Designing a nanobody against a high-potential iron-sulfur protein

The target is a high potential iron-sulfur protein family domain from Oceanospirillales.

Target sequence: MQSRRDFLKKTAIGASLIPLATVSLADDKVVSVDEPMAKNFGYILNAADAKGEEKYQAGQKCENCVLYVEGNKGCNLFQGRQVNPEGWCRAWALKPGTTL

Starting nanobody, numbered sequentially along the chain: QVQLVESGGGLVQAGGSLRLSCAASGSTGIFYLSGWYRQAPGKERELVAAILLDGWTNYADSVKGRFTISRDNAKNTVYLQMNSLKPEDTAVYYCNFIKVTVGTGGYTSDDYWGKGTPVTVSS

Structure prediction before any mutation:
Amino acid sequence: MQSRRDFLKKTAIGASLIPLATVSLADDKVVSVDEPMAKNFGYILNAADAKGEEKYQAGQKCENCVLYVEGNKGCNLFQGRQVNPEGWCRAWALKPGTTL
Amino acid sequence: QVQLVESGGGLVQAGGSLRLSCAASGSTGIFYLSGWYRQAPGKERELVAAILLDGWTNYADSVKGRFTISRDNAKNTVYLQMNSLKPEDTAVYYCNFIKVTVGTGGYTSDDYWGKGTPVTVSS
Repeated sequence: MQSRRDFLKKTAIGASLIPLATVSLADDKVVSVDEPMAKNFGYILNAADAKGEEKYQAGQKCENCVLYVEGNKGCNLFQGRQVNPEGWCRAWALKPGTTL
Repeated sequence: QVQLVESGGGLVQAGGSLRLSCAASGSTGIFYLSGWYRQAPGKERELVAAILLDGWTNYADSVKGRFTISRDNAKNTVYLQMNSLKPEDTAVYYCNFIKVTVGTGGYTSDDYWGKGTPVTVSS
């Protein structure tokens, strides 16, 4: 018998089993530091932690980045998904018409 | 309104070379970031290389030393020179441009994606 019931029978009383394929809830509107694109650009949640990065200079953060979308915390590097305004990444550049 | 056209993909033997091109048409302006991404079957899309307006470049570790990104601003074109190709480089390659527009109320930035160009590296 190749049914799902035979499999559960082998793992003892399966009524109390937690599904092994646990649903990992990710908010697809918020950038995770663990996703590949975030890792490749060195995206971090706190700009102060970027002091070891070659491009980093004090005062740089997502909120003053040219790629930052005001009003919804979006970033065009990440197709408009949300970043932490206090974060930083290697694509940072100053917003036109502003100073640090 | 902006259209990105990739070219230069195809079938190549391992150890060979390809040069991808991505030209932006349908609009003028300044592209702050240009880049190449790839997606292999069953895998997530990953960064390959990016170049900023100031010339700073970023490469995935898997391609450093083999791939070179460059840009011709007069043609609004970004290139990816791919040398020493491996079967692991087999993927659909997408270009991406981020345009910054300065207006009376501030500035905006918008991203654009190409439709992709397949690259197959055979052993």

All structures and outcomes here are computed, so the verdicts reflect predictions and not measured affinities.

1. What does V100Y do in the binder's CDR3? The design ranks level with the starting nanobody, which remains the baseline. Valine rests against the target's V66, and tyrosine also reaches P96. Elsewhere, the target's F41 trades the binder's L47 and A50 for W56 and N58, so the longer reach comes with a reshuffle and no net benefit.

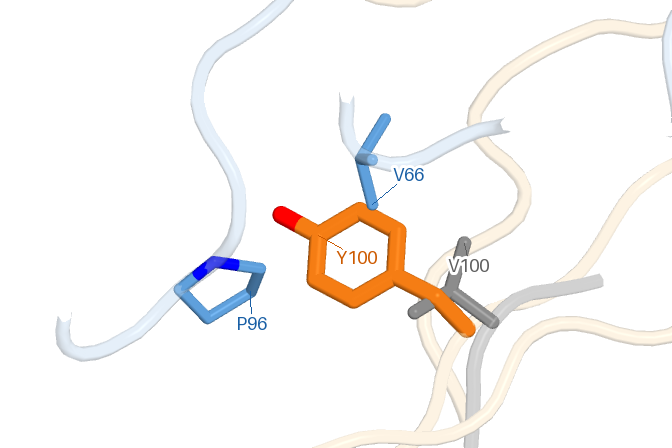
V100Y beside the target's V66 and P96, with the old side chain gray, the new one orange and target residues blue. These views use one predicted model apiece and draw its polar contacts as dashes; a bond that most other predictions lack is treated as absent in the text.

2. How does W56Q fare in CDR2? It ranks lower. Tryptophan lies against the target's K55 and R90, whose long, positively charged side chains suit an aromatic face. With glutamine no reliable pose emerges, so the importance of that face is an inference.

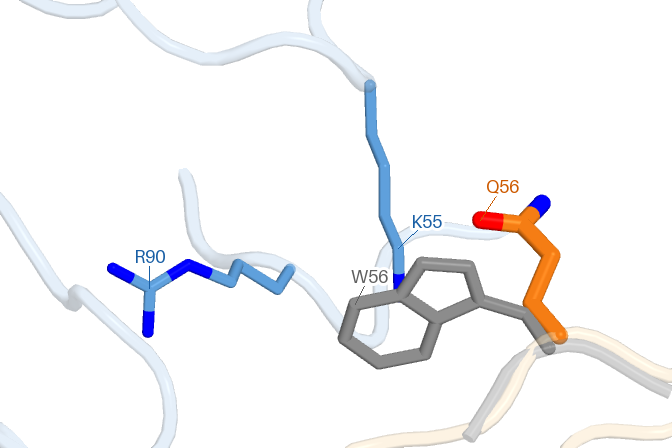
W56Q with the target's K55 and R90.

3. What follows from I98S in CDR3? The swap is predicted to impair binding. Isoleucine nestles among the target's L67, N76 and L77, a largely hydrophobic patch. The serine design cannot be placed with confidence, plausibly because a small polar side chain leaves those leucines uncovered.

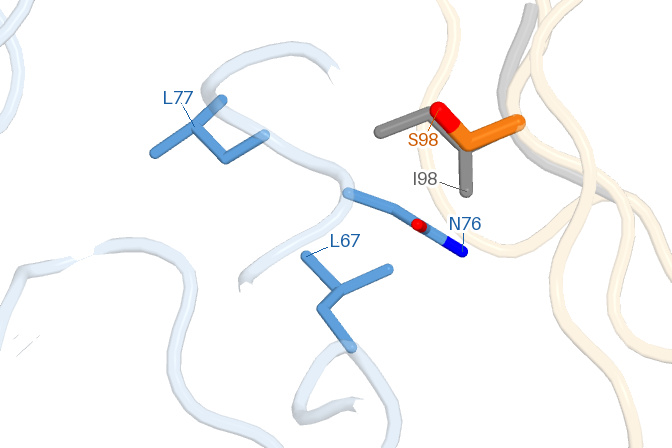
I98S with the target's L67, N76 and L77.

4. And D110Q, further along CDR3? Predicted affinity is essentially unchanged, and the baseline stays. Aspartate and glutamine both only graze the target's N76, so the charge here seems to matter little.

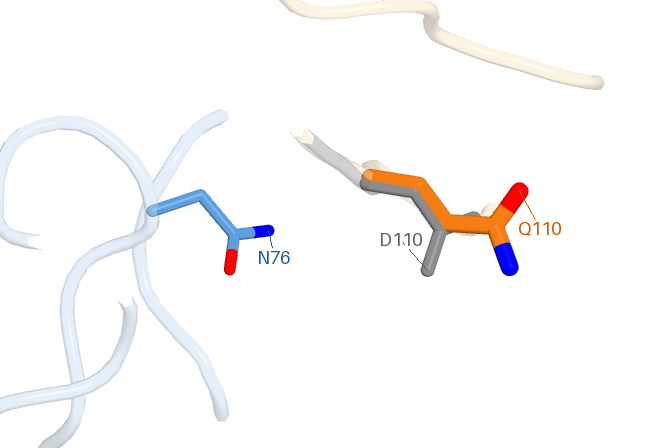
D110Q near the target's N76.

5. What happens with Y107N, also in CDR3? The ranking holds steady and the swap is left behind. Tyrosine hydrogen-bonds to the target's backbone at C65 and V66 and lies against V66, K95 and P96. Asparagine keeps only P96, while the binder's W56 picks up the target's F41. The contacts do not explain why so much loss costs so little.

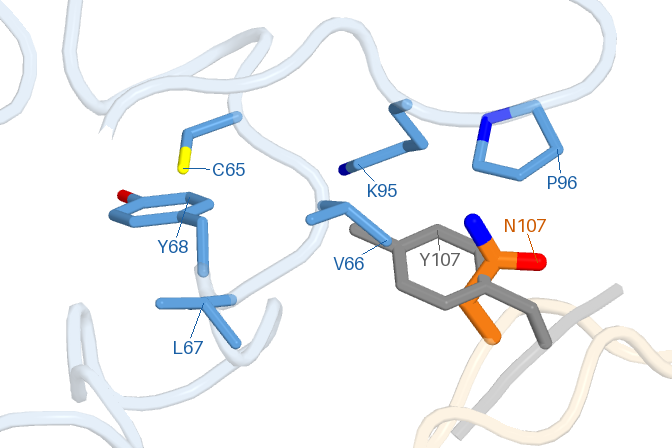
Y107N with nearby target residues, including C65, V66, K95 and P96.

6. Back in CDR2, what about W56I? Predicted affinity is lower, and no dependable pose is found. Neither polar glutamine nor hydrophobic isoleucine stands in for tryptophan, which suggests that the target's K55 and R90 favor the broad ring itself.

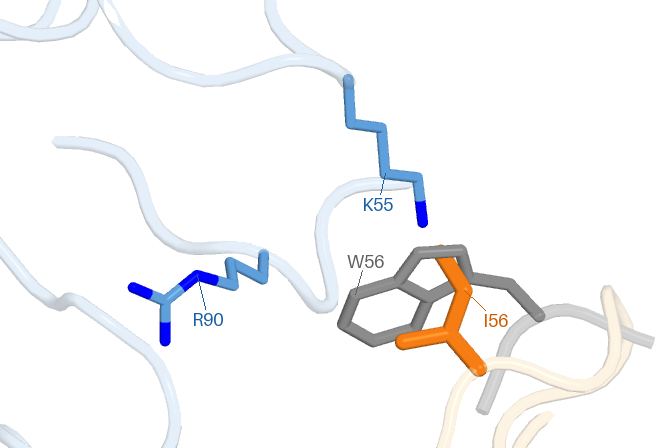
W56I with the target's K55 and R90.

7. What comes of reversing a CDR2 charge with D54R? This design ranks far lower. Aspartate forms a salt bridge with the target's K55. Arginine yields no trustworthy pose, and a likely reason is that it brings positive charge to an already positive patch.

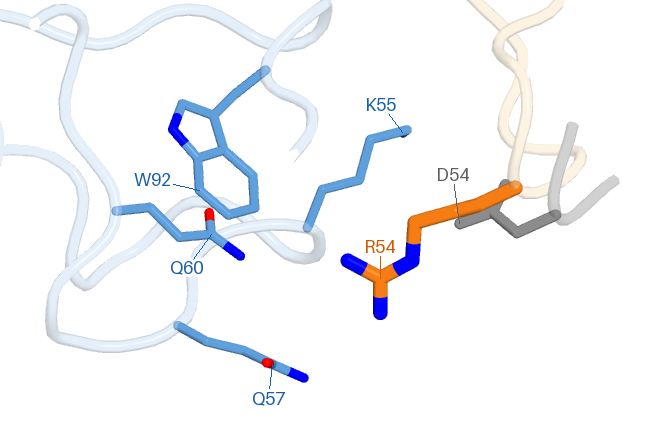
D54R with the target's K55, Q57, Q60 and W92.

8. Where does S109M in CDR3 leave the design? It ranks about the same, so the baseline stands. Serine hydrogen-bonds to the target's N76 through both side chain and backbone. Methionine gives up those bonds and spreads over V66, L67 and N76, apparently an even exchange of polar bonding for packing.

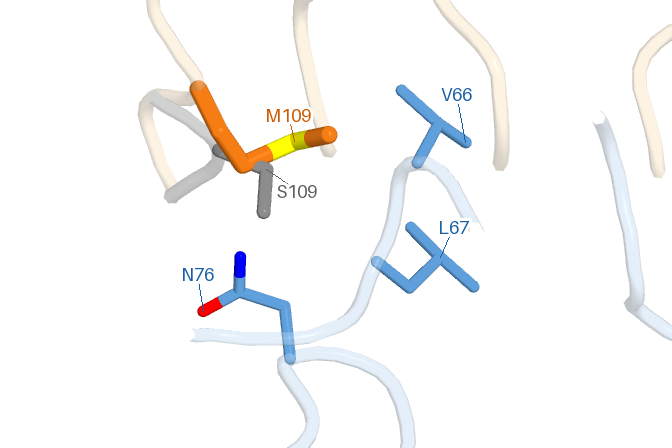
S109M with the target's V66, L67 and N76.

9. What is the effect of D111N in CDR3? It is predicted to improve binding and becomes the baseline. Aspartate merely leans on the target's Q79, whereas asparagine hydrogen-bonds to the backbone of N76. The amide is similar in size but uncharged and able to donate a hydrogen bond, which probably suits this neutral, polar edge.

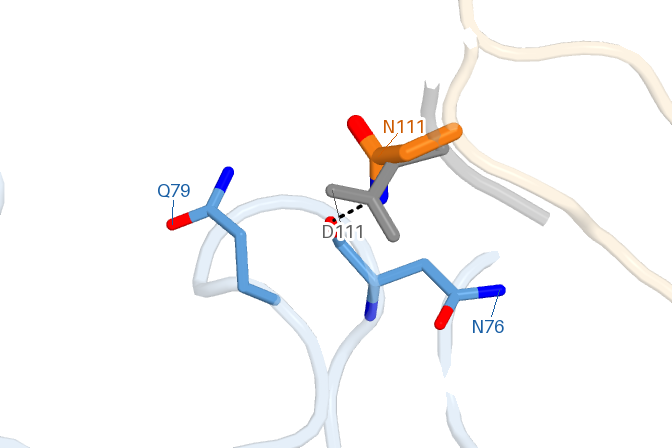
D111N with the target's N76 and Q79.

10. How does V100L compare with this baseline? It ranks lower. Leucine touches the target's V66 just as valine does, but the binder's D54 and W56 lose the target's K55, and its Y107 loses the bond to C65. Since the larger tyrosine is tolerated here, bulk alone is a poor explanation; leucine's shape may shift how the nanobody sits.

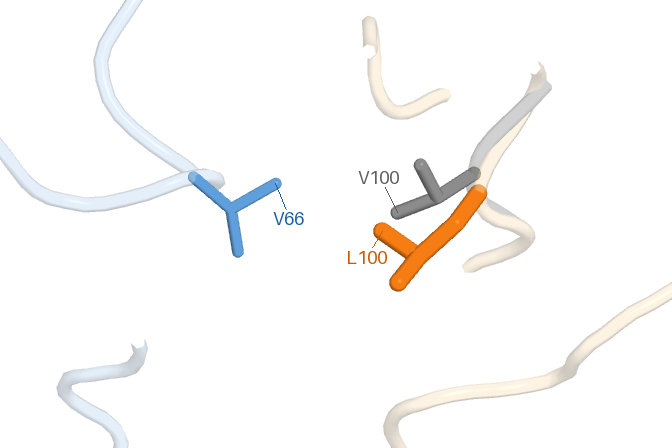
V100L beside the target's V66, with the old binder laid onto the new pose.

11. What does L33V do in CDR1? Predicted affinity is far higher, and the swap joins the baseline. Leucine by now only brushes the target's F41 and L77, while valine settles against L77. The binder's L52 and D54 gain the target's R90, by packing and a salt bridge respectively, although W56 loses K55, I98 loses L67 and Y107 loses its bond to C65. The shorter side chain may let the whole surface seat more comfortably.

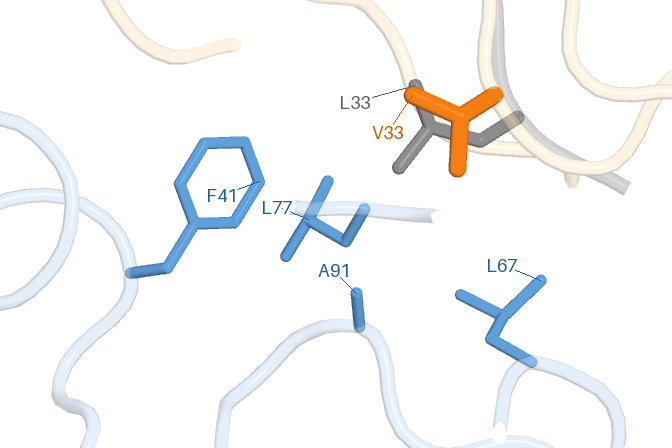
L33V with the target's F41, L67, L77 and A91.

12. And a similar shortening in CDR3, I98V? The design ranks lower. Both side chains touch the target's N76, so the contacts offer no clear cause. As with serine, reduced hydrophobic bulk near the target's leucines is a reasonable guess.

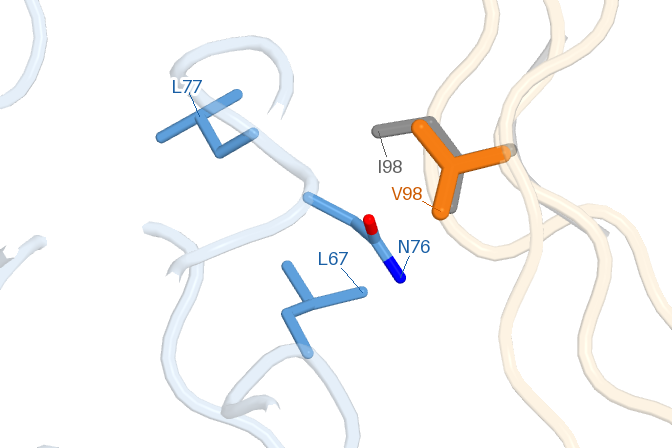
I98V with the target's L67, N76 and L77.

13. How does S109V turn out? It ranks higher and is carried forward. Serine's hydrogen bonds to the target's N76 give way to valine packing against the same residue. Those bonds therefore look dispensable. Methionine only breaks even, so a compact branched side chain may fit best, though the two are tried on different baselines.

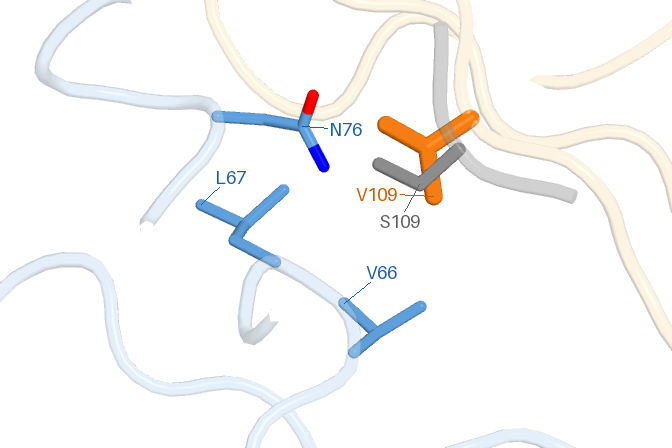
S109V with the target's V66, L67 and N76.

14. What results from L52A in CDR2? The swap is predicted to impair binding severely. Leucine covers the target's R90 and A91, while alanine holds no lasting contact. The binder's D54 also switches its salt bridge from the target's R90 to K55, suggesting that leucine both fills space and keeps the loop beside R90.

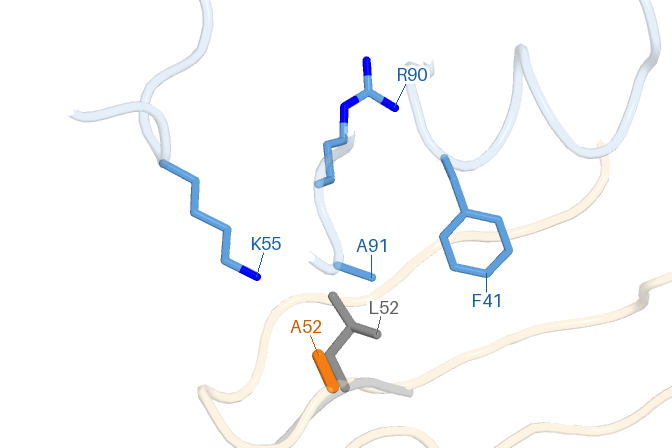
L52A with the target's F41, K55, R90 and A91.

15. What about I98T? Predicted affinity is lower. In this baseline isoleucine presses on the target's L77; threonine scarcely reaches L67, and the binder's N111 loses the hydrogen bond it now makes to the target's Q79. Serine, valine and threonine all fall short, consistent with a need for isoleucine's full hydrophobic volume.

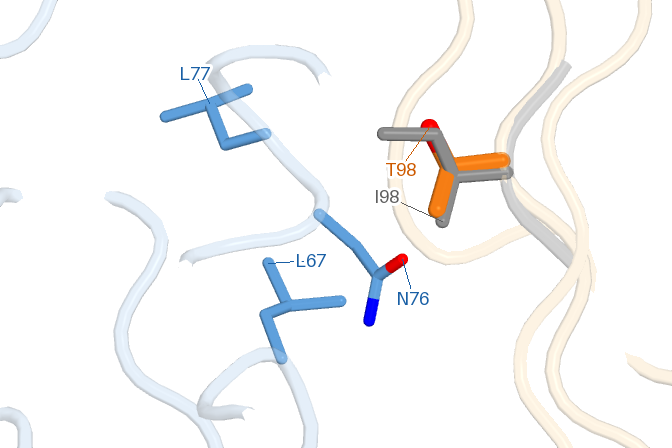
I98T with the target's L67, N76 and L77.

16. What does A50K bring to CDR2? The design ranks far lower. Alanine sits against the target's F41, and lysine extends to M37 as well, but the binder's framework residues Y37 and L47 lose M37 and F41 respectively. New contacts from its L52 to F41 and D54 to K55 do not compensate. A long, charged side chain probably crowds this hydrophobic spot.

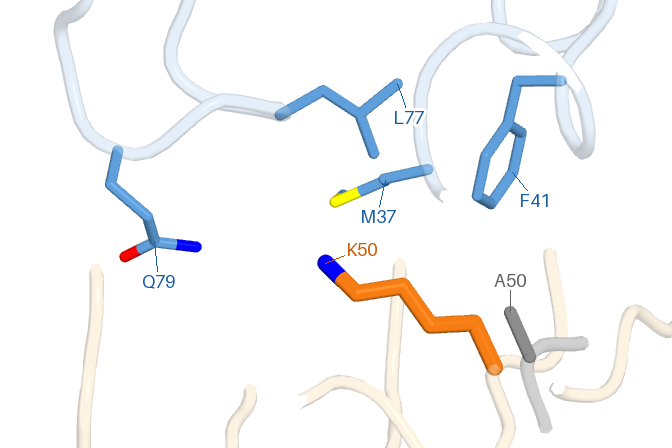
A50K with the target's M37, F41, L77 and Q79.

17. How does Y107K fare? Predicted affinity is much lower. Tyrosine spans the target's V66, K95 and P96, whereas lysine keeps only V66, adding a hydrogen bond to its backbone. Asparagine is tolerated on an earlier baseline, so losing the ring may not be the whole story. Positive charge near K95 could contribute, as could the changed background.

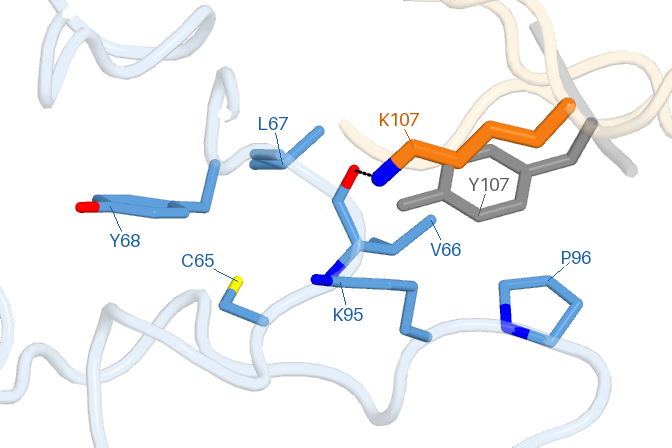
Y107K with nearby target residues, including V66, K95 and P96.

18. What does Y59H change in CDR2? The ranking hardly moves, and the baseline is kept. Either ring makes only glancing contact with the target's N40, which suggests a peripheral position.

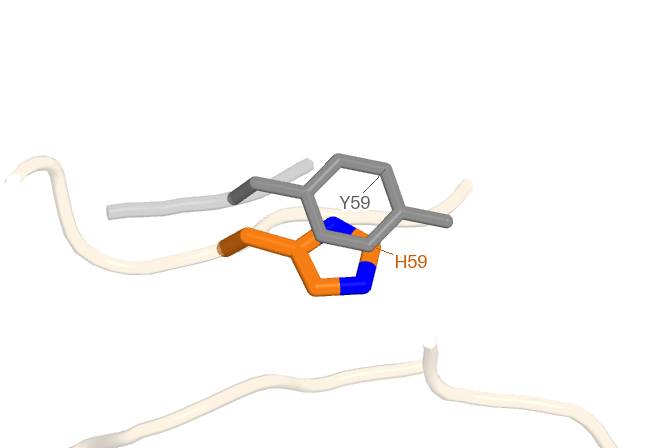
Y59H, with no target residue close enough to be drawn.

The best design overall carries L33V+S109V+D111N. It ranks far higher than the starting nanobody, and its interface is predicted with confidence.

Final sequence: QVQLVESGGGLVQAGGSLRLSCAASGSTGIFYVSGWYRQAPGKERELVAAILLDGWTNYADSVKGRFTISRDNAKNTVYLQMNSLKPEDTAVYYCNFIKVTVGTGGYTVDNYWGKGTPVTVSS

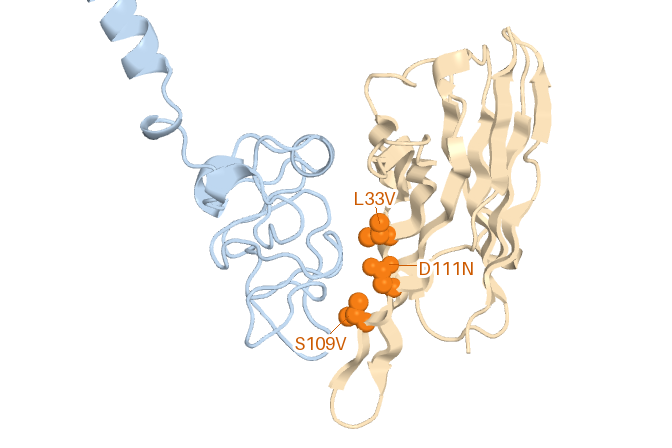
The whole final complex, with the target pale blue, the binder pale orange and the side chains that differ from the start as orange spheres.

So what does this target want from a binder? The predictions favor closely fitted hydrophobic side chains: V33 and the full bulk of I98 against the target's L77, and a small A50 against its F41. At the target's R90, they favor the binder's L52 for packing, D54 for a salt bridge and W56 for an aromatic face. Along the target's N76 and Q79, they favor a compact V109 and a neutral, hydrogen-bonding N111, while the binder's V100 and Y107 cover the patch formed by the target's V66, K95 and P96. The binder's Y32, Y37, L47, N58, V102 and W113 also make contact but are untested, and positions 59 and 110 appear tolerant.

The predictions argue against positive charge at binder positions 50, 54 and 107, against smaller side chains at 52, 56 and 98, and against leucine at 100. Position 33 is the place where a shorter side chain brings a large predicted gain.